The binder covered a surface of helices, strands and loops on the Peptidase M48 domain-containing protein from Stenotrophomonas, where nonpolar side chains lay among polar and acidic ones. A 66-residue minibinder, it met this surface with its N-terminal loop and its first and third helices. All structures and binding changes described here were computed rather than measured.

Target sequence: MSMTTDQAGAFVTAALSKISELFYAGATPTAFDMPMVGKVITEEGEQPNGNLTPIDEEMGLVVSKGLLALHDDLTIKFALGHELGHGTSLHILSQVGLEGISGQATEVIADLSAAYILVQLGSTWDAVIGSISTWRDTDIFDAHASGHHPPGDERVAHVRALQGLIGKKVAFKDAAYQICNPLPRS

Starting binder: QNLDGYGQKFTIFTLKFMIRKSKDKELIKAARELIEIVKRGEASEDEILNSLLEIYKRFEKLQRAQ

This is the structural model for those sequences.
């Protein structure tokens, strides 16, 4: 089902509460010590898209109408969680001690964060992986496929690795490190 | 670009925020230098990201000391 701007805002509020619990010890989630999201704004455009960007001296989550019009609300929620994951990715990476990170590492952390948040909010791993497969088939975000795999296949593989590590009771931070450590360095 | 979530506007805004909040002269100097590098477009996206992370680590440590 598609989402309204108000429904997206309600999900972002719930997701930020979970992010606070998971990654900030109950404190307000921040991106570089600024509140991570001040508001959710819908922009015109049929292409599904979203980003965190400053608006009037606060951070906003700007999402396209095309993103909110997708048929599956879990797919929409994964995309929203991915964008919030960009807010948390440098925070998480600074704690795990990776040297020479790449932009690809921040994308992977964004996906892992989104998946983990959705599962912590009550989704199943299988449902979340299904939503990622939708992104794989449409090539909507990050289309920098290189080497042997489409970007979507790599995204699914990273989340499956997270599922396995969480199932073995590895803490999210350590799982993210293990998944991101083999990635190319700057 | 792999850094669409950390585009030029976001990066510059974040660095300016840290400059306003910090009293540490070394941090302020590093952040101002990175802003100019970003505006000139002369560094790779990965170089910018790693420099931003280093500045953020210092900023966070200093804020905790207060």
């Amino acid at each position: 089902m598609s989402m309204t701007t108000d429904q997206a805002g309600a999900f972002v509020t719930a997701a930020l509460s979970k992010i606070s619990e998971l990654f900030y010890a109950g404190a307000t989630p921040t991106a570089f010590d600024m509140p991570m999201v001040g508001k959710v704004i819908t922009e015109e455009g049929e292409q599904p898209n979203g980003n965190l960007t400053p608006i009037d001296e606060e951070m906003g989550l700007v999402v396209s109408k095309g993103l909110l019009a997708l048929h599956d609300d879990l797919t929409i929620k994964f995309a929203l969680g991915h964008e919030l994951g960009h807010g948390t990715s440098l925070h998480i990476l600074s704690q795990v001690g990776l040297e020479g990170i790449s932009g690809q590492a921040t994308e992977v952390i964004a996906d892992l964060s989104a998946a983990y948040i959705l599962v912590q909010l009550g989704s199943t791993w299988d449902a979340v992986i299904g939503s990622i497969s939708t992104w794989r088939d449409t090539d909507i975000f990050d289309a920098h496929a290189s080497g042997h795999h489409p970007p979507g296949d790599e995204r699914v593989a990273h989340v499956r690795a997270l599922q396995g590590l969480i199932g073995k009771k590895v803490a999210f931070k350590d799982a993210a490190y293990q998944i991101c450590n083999p990635l190319p360095r700057s | 670009q792999n850094l669409d979530g950390y585009g030029q506007k976001f990066t510059i805004f974040t660095l300016k925020f840290m400059i306003r909040k910090s009293k540490d002269k070394e941090l302020i100097k590093a952040a101002r230098e990175l802003i100019e590098i970003v505006k000139r477009g002369e560094a790779s996206e990965d170089e910018i990201l790693n420099s931003l992370l280093e500045i953020y680590k210092r900023f966070e440590k200093l804020q905790r000391a207060q």

Each round made swaps in the best binder so far, called the template.

## Round 1

As a result of Phe10Ile + Thr14Met + Asn50Leu, predicted affinity decreased. On helix 1, Phe10 and Thr14 had rested against target Phe32. On helix 3, Asn50 had hydrogen-bonded to target Ser186 and the Ile101 backbone, which a leucine side chain cannot do. The variant could not be placed reliably, leaving its contacts unknown.

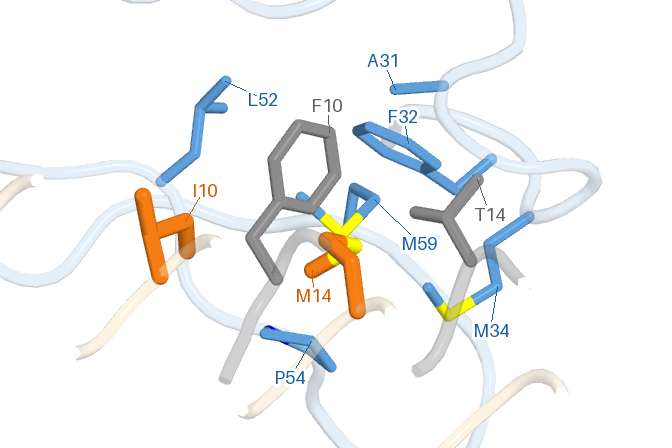
Phe10Ile + Thr14Met near target Phe32, Met34 and Met59, with old side chains gray, new ones orange and target residues blue. Here and below, any dashes link polar atoms that lie close in one sampled model; only those that persist from model to model count as bonds in the text.

## Round 2

The predicted affinity of Lys9Phe + Thr14Val + Tyr56Leu + Gln63Arg, set against the template, came out behind. Binder Thr14 and Tyr56 had both contacted target Phe32, whereas Lys9 and Gln63 were peripheral. Losing the tyrosine ring may have mattered, but no dependable pose emerged.

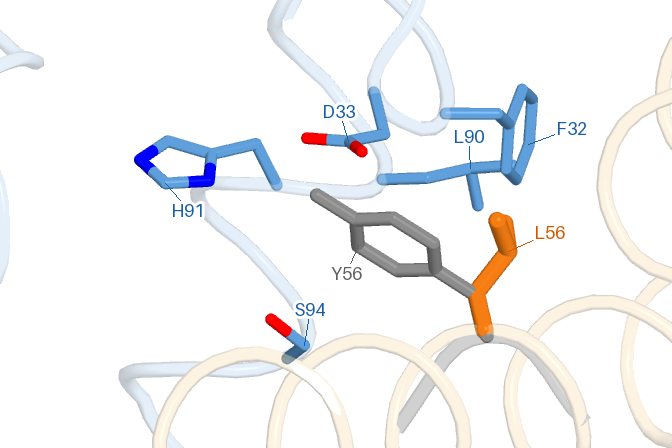
Tyr56Leu, overlaid on the template's pose, near target Phe32, Leu90 and His91.

## Round 3

Asp4His + Leu49Phe was predicted to bind far tighter than the template, and replaced it. On helix 3, Leu49 had contacted target Ile101, Ser102 and Thr106; Phe49 reached target Leu90 and Leu93 while keeping Ile101 and Thr106. Binder loop residue 4 went from grazing target Asn51 to grazing His86 and Glu107. The binder shifted, bringing its Phe13 and Phe17 against target Pro35. The larger ring at 49 plausibly filled a nonpolar patch better, although neither swap was tested alone.

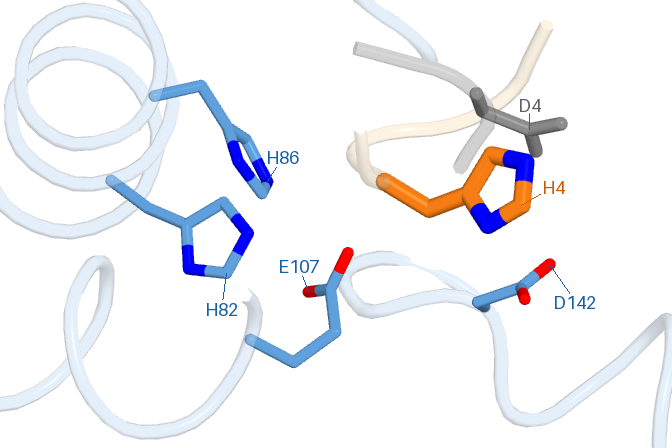
Asp4His near target His82, His86 and Glu107.

## Round 4

With Asn50Glu + Lys57Leu + Gln63Ser, all on helix 3, computed affinity fell sharply. Asn50 had hydrogen-bonded to target Ile101 and Ser186, Lys57 had leaned on target Ser94, and Gln63 had lacked a steady partner. Glutamate adds charge and removes the amide's hydrogen-bond donor, a possible cause that the uncertain pose could not confirm.

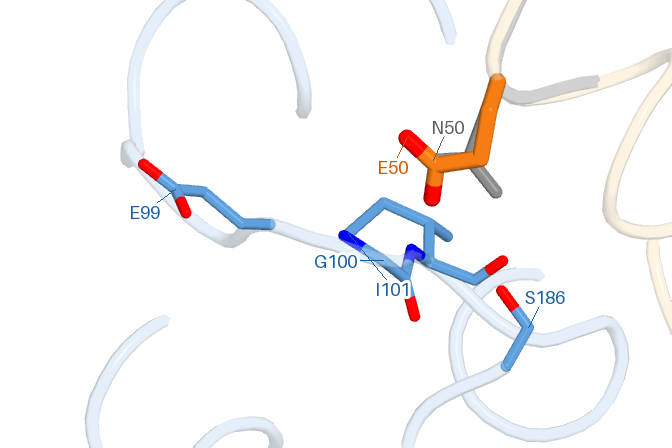
Asn50Glu, overlaid on the template's pose, near target Gly100, Ile101 and Ser186.

## Round 5

In modelled affinity, Leu3Ser + Phe13Tyr + Leu53Thr came out far behind the template. Binder Phe13 had sat among target Pro35, Pro54 and Glu57 through Met59, and binder Leu53 against target Leu90, Leu93 and Ser94. Added polarity may have suited these sites poorly, though the variant's placement was unresolved.

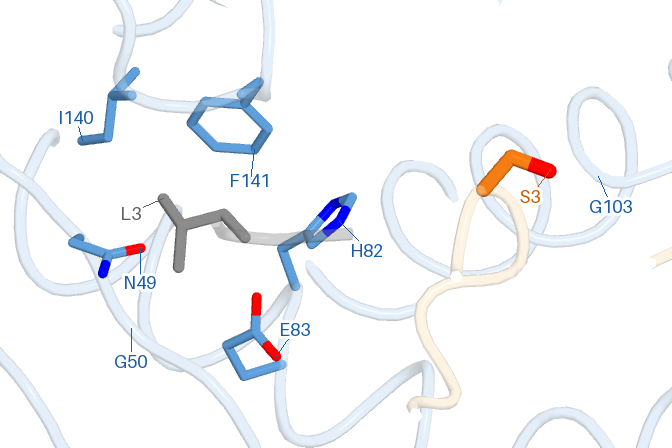
Leu3Ser, overlaid on the template's pose, near target His82, Glu83 and Gly103.

## Round 6

Phe17Tyr + Lys57Leu was expected to bind far more weakly than the template. Binder residue 17 left target Pro35 for Asp33, Met34 and Glu57, hydrogen-bonding to Asp33, while binder residue 57 stayed on target Ser94. The pose moved, and binder Phe13 also lost target Pro35. The new hydrogen bonds apparently did not offset the rearrangement.

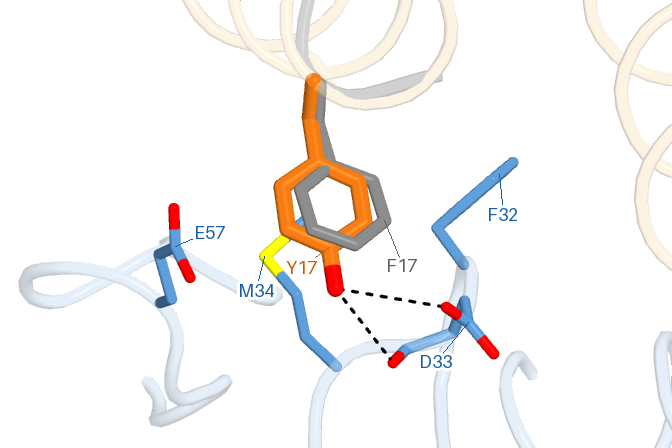
Phe17Tyr near target Asp33, Met34 and Glu57, with the template overlaid on the new pose.

## Round 7

Following Phe10Tyr + Phe49Tyr + Gln63Asn, predicted affinity dropped steeply. Binder Phe10 had lain on target Leu52 and Met59, and binder Phe49 in the patch around target Leu93. No reliable pose was found, but burying hydroxyls against such nonpolar residues may have been costly.

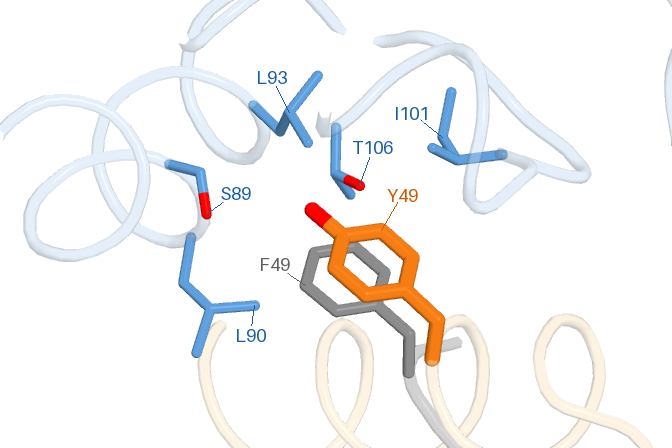
Phe49Tyr near target Leu90, Leu93, Ile101 and Thr106.

## Round 8

The computed affinity of Leu3Val + Phe17Val + Phe49Trp + Tyr56Gln trailed the template's by a wide margin. Binder Tyr56 had contacted target Met34, Leu90 and Ser94 and hydrogen-bonded to His91. The swaps removed that ring and the one on target Pro35, and tryptophan may have been too bulky at 49. The new contacts could not be determined.

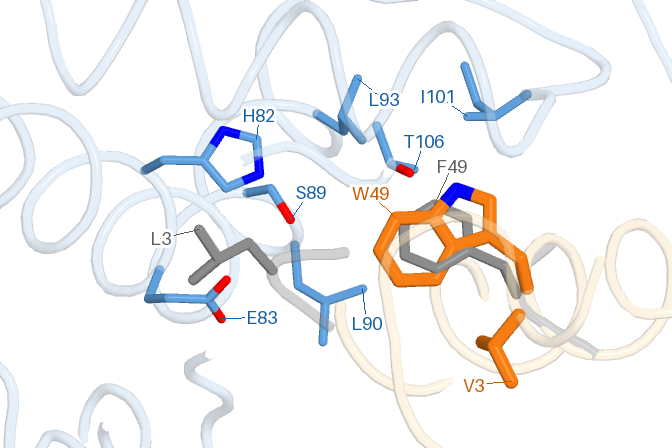
Leu3Val + Phe49Trp, overlaid on the template's pose, near target His82, Leu90, Leu93 and Ile101.

## Round 9

Versus the template, Leu3Tyr + Tyr56Leu was modelled as a much weaker binder. Binder Leu3 had only brushed target Glu107, so losing Tyr56's ring and its bond to target His91 seemed the likelier cause. Without a trustworthy pose, crowding by the new loop tyrosine remained possible.

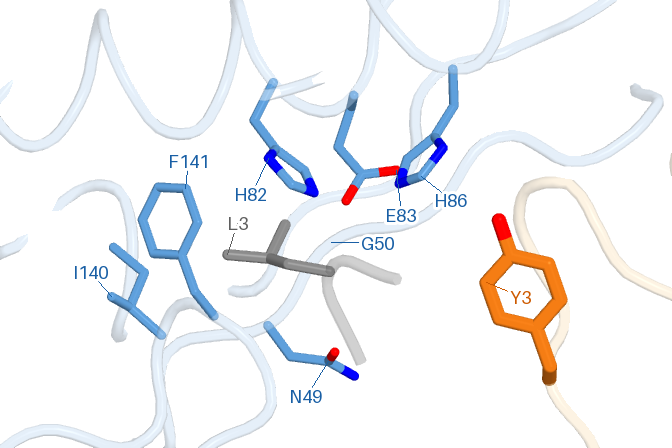
Leu3Tyr, overlaid on the template's pose, near target His82, Glu83 and His86.

## Round 10

As a result of Phe17Ile + Lys21Leu + Asp46Ser + Phe49Arg, expected affinity decreased. In a shifted pose, binder Arg49 hydrogen-bonded to the target Ile101 backbone but gave up Leu90 and Leu93, suggesting that a charged chain covered them poorly. Binder Ser46 lacked aspartate's bond to target Gly103, residue 17 moved from target Pro35 to Phe32, and binder residue 21 still had no steady partner.

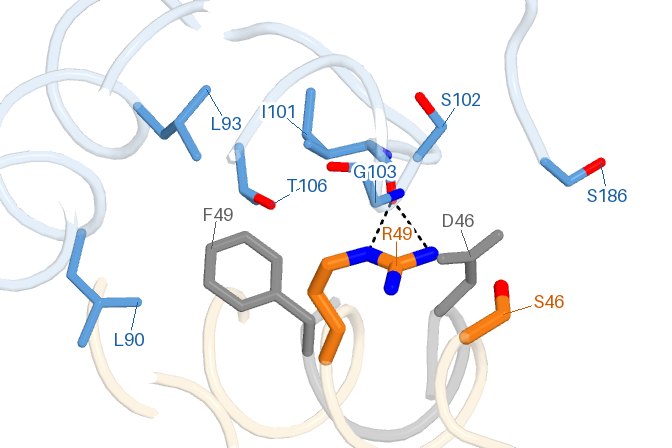
Phe49Arg + Asp46Ser near target Leu90, Ile101, Gly103 and Ser186.

## Round 11

The predicted affinity of Tyr6Phe + Phe10Met + Phe17Gln came out far ahead, making this variant the template. Binder Tyr6 had hydrogen-bonded to target Ser89 and the His86 backbone, which Phe6 merely grazed. Binder Met10 kept the contacts with target Leu52 and Met59, while Gln17 lost hold of target Pro35. Flexible methionine may have fitted the strands better, but the contacts did not explain the gain.

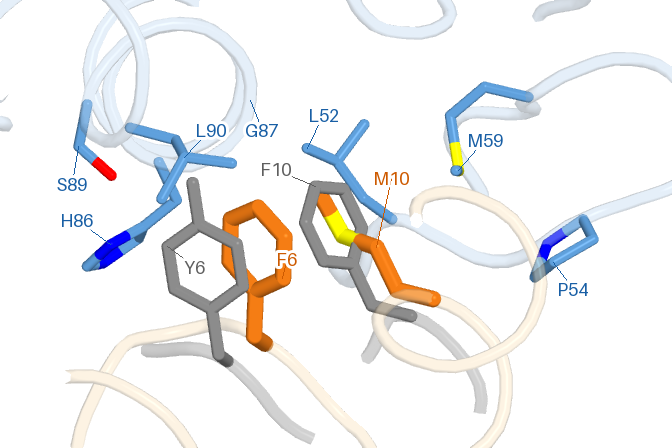
Phe10Met + Tyr6Phe near target Leu52, Met59, His86 and Ser89.

## Round 12

Asn2Arg + Gly5Ala + Phe49Met + Phe59Leu was predicted to bind far less tightly than the template. Binder residues 2 and 5 had made little contact, whereas Phe49 had covered the patch around target Leu93, and binder Phe59 had met target Phe32. Losing aromatic packing was a plausible cause, though the variant found no convincing pose.

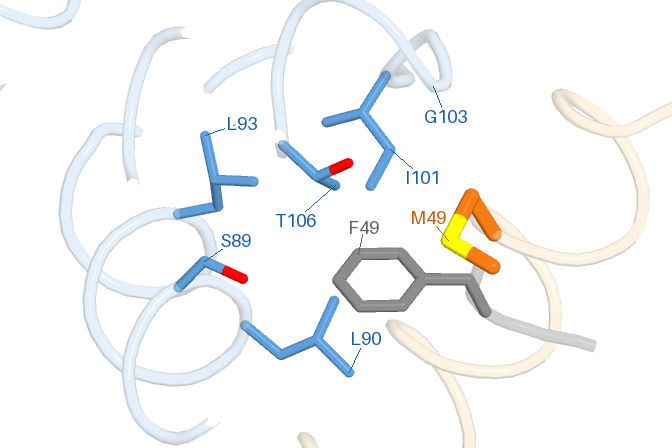
Phe49Met near target Leu90, Leu93, Ile101 and Thr106.

## Round 13

With Leu3Pro + Ala30Ser + Leu53Phe + Gln63Met, modelled affinity increased, and all four swaps were carried forward. Binder Phe53 kept leucine's contacts with target Leu90, Leu93 and Ser94 and added Ile101. Binder residue 3 moved from target His148 to Gly103, its backbone hydrogen-bonding to target Thr106. Ser30, on binder helix 2, made no steady contact, and Met63 only skimmed target Asp33.

Elsewhere, binder Met10 gained target Thr53 and Pro54, and binder Glu60 bonded to target His91. Fuller packing and a stiffer loop may both have helped.

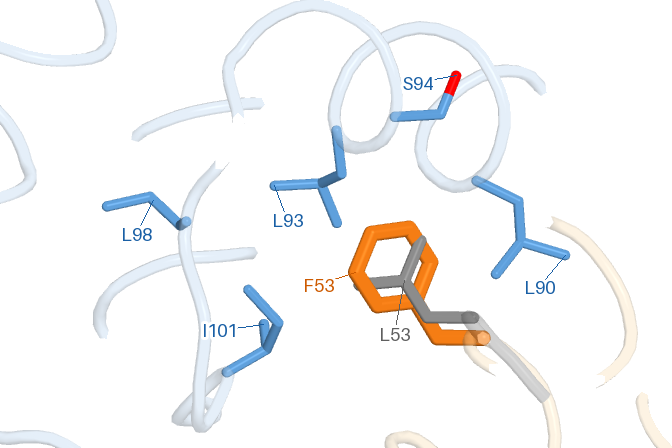
Leu53Phe near target Leu90, Leu93, Ser94 and Ile101.

## Round 14

Set against the template, His4Tyr + Gln17Phe + Phe49Leu + Arg64Ala came out behind in computed affinity. Binder His4 had by now settled against target Ile101 through Gly103, hydrogen-bonding to Thr106 and the His86 backbone; Tyr4 kept none of this. In the altered pose, binder Leu49 missed target Leu90 and Leu93, residue 17 traded target Pro35 for Ala31, and binder Ala64 had no steady partner. The losses at 4 and 49 seemed the likeliest causes.

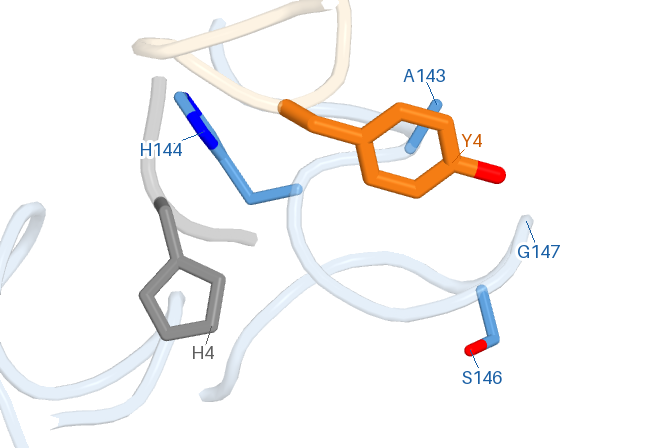
His4Tyr near target Ala143 and His144, with the template overlaid on the new pose.

## Round 15

Pro3Ile + Arg20Tyr + Phe49Met was expected to bind much more weakly than the template. Binder Ile3 lost proline's hold on target Gly103 and Thr106, Tyr20 lost the salt bridge to target Glu57, and binder Met49 only brushed the nonpolar patch. As the binder shifted, its His4 also lost the bond to target Thr106, suggesting that several anchors loosened together.

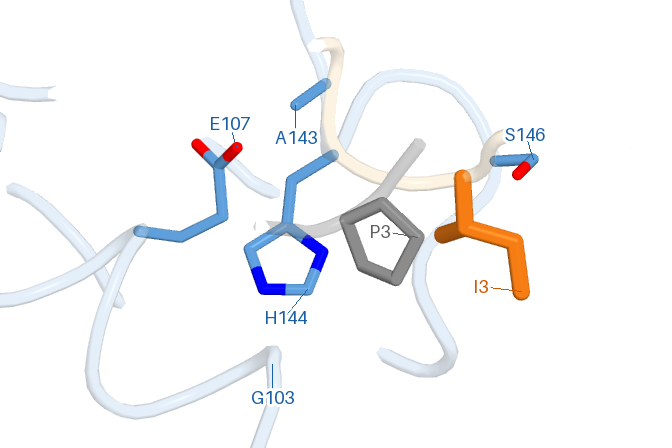
Pro3Ile near target Gly103, Ala143 and His144.

## Round 16

After Phe13Ser + Phe53Tyr + Lys57Arg + Arg64Met, predicted affinity decreased greatly. Serine removed the ring lying on target Pro54 and Met59, and tyrosine added a hydroxyl to the ring facing target Leu93 and Ile101. These probably mattered more than the marginal binder positions 57 and 64, although the new pose was uncertain.

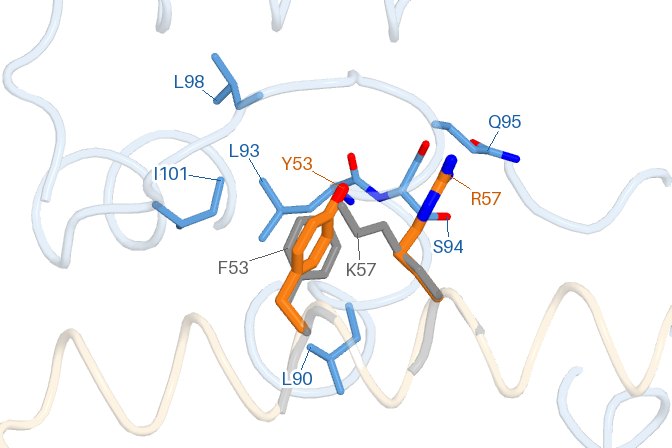
Phe53Tyr + Lys57Arg, overlaid on the template's pose, near target Leu93, Ser94 and Ile101.

## Round 17

The modelled affinity of Lys9Tyr + Tyr56Asp + Arg64Tyr fell far short of the template's. Binder Lys9 had rested on target Pro54, and binder Tyr56 on target Met34, Leu90 and His91. A short, charged aspartate probably could not replace that ring, but no reliable complex was available to check.

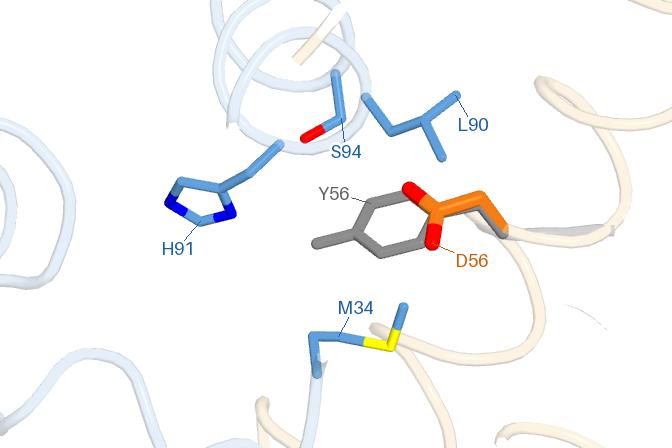
Tyr56Asp, overlaid on the template's pose, near target Met34, Leu90 and His91.

## Round 18

Versus the template, Pro3Gln + Phe49Asn + Phe59Met + Arg64Ile was predicted to bind far more weakly. Binder residues 59 and 64 had only grazed the target. Losing the proline beside target Gly103 and offering a small amide to the nonpolar patch were likelier causes, though the variant's position remained unclear.

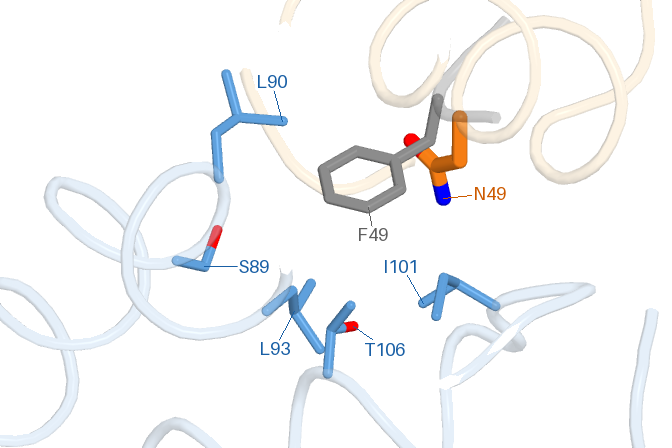
Phe49Asn, overlaid on the template's pose, near target Leu90, Leu93 and Ile101.

## The final design and the target's preferences

The best design came from round 13 and was predicted to bind far more tightly than the start, with a confidently modelled interface. It carried Leu3Pro + Asp4His + Tyr6Phe + Phe10Met + Phe17Gln + Ala30Ser + Leu49Phe + Leu53Phe + Gln63Met.

Final binder: QNPHGFGQKMTIFTLKQMIRKSKDKELIKSARELIEIVKRGEASEDEIFNSLFEIYKRFEKLMRAQ

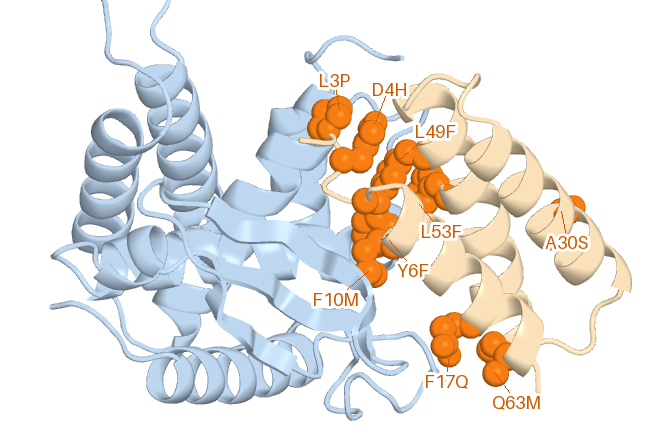
The final complex, with the target pale blue, the binder pale orange and side chains that differ from the start as orange spheres.

Because swaps always came in groups, preferences at single positions remained inferences. On helix 3, the predictions favored phenylalanines at 49 and 53 over target Leu90, Leu93 and Ile101. These were flanked by binder Asn50, bonding to target Ile101 and Ser186, and binder Tyr56, bonding to target His91. On helix 1, they favored nonpolar Met10 and Phe13 over target Pro54 and Met59, with binder Arg20 and Lys21 pairing with target Glu57 and Asp33. In the loop, they favored Pro3 and His4 against target Gly103 and Thr106.

The predictions disfavored variants that replaced binder Phe49, Asn50 or Tyr56, or added hydroxyls to the rings at 10, 13, 49 or 53. Hydrogen bonds alone were a poor guide, since those of Tyr6 were dispensable and those gained by Tyr17 and Arg49 accompanied weaker predicted binding. Overall, the predictions favored a closely fitted nonpolar center with polar contacts around its rim.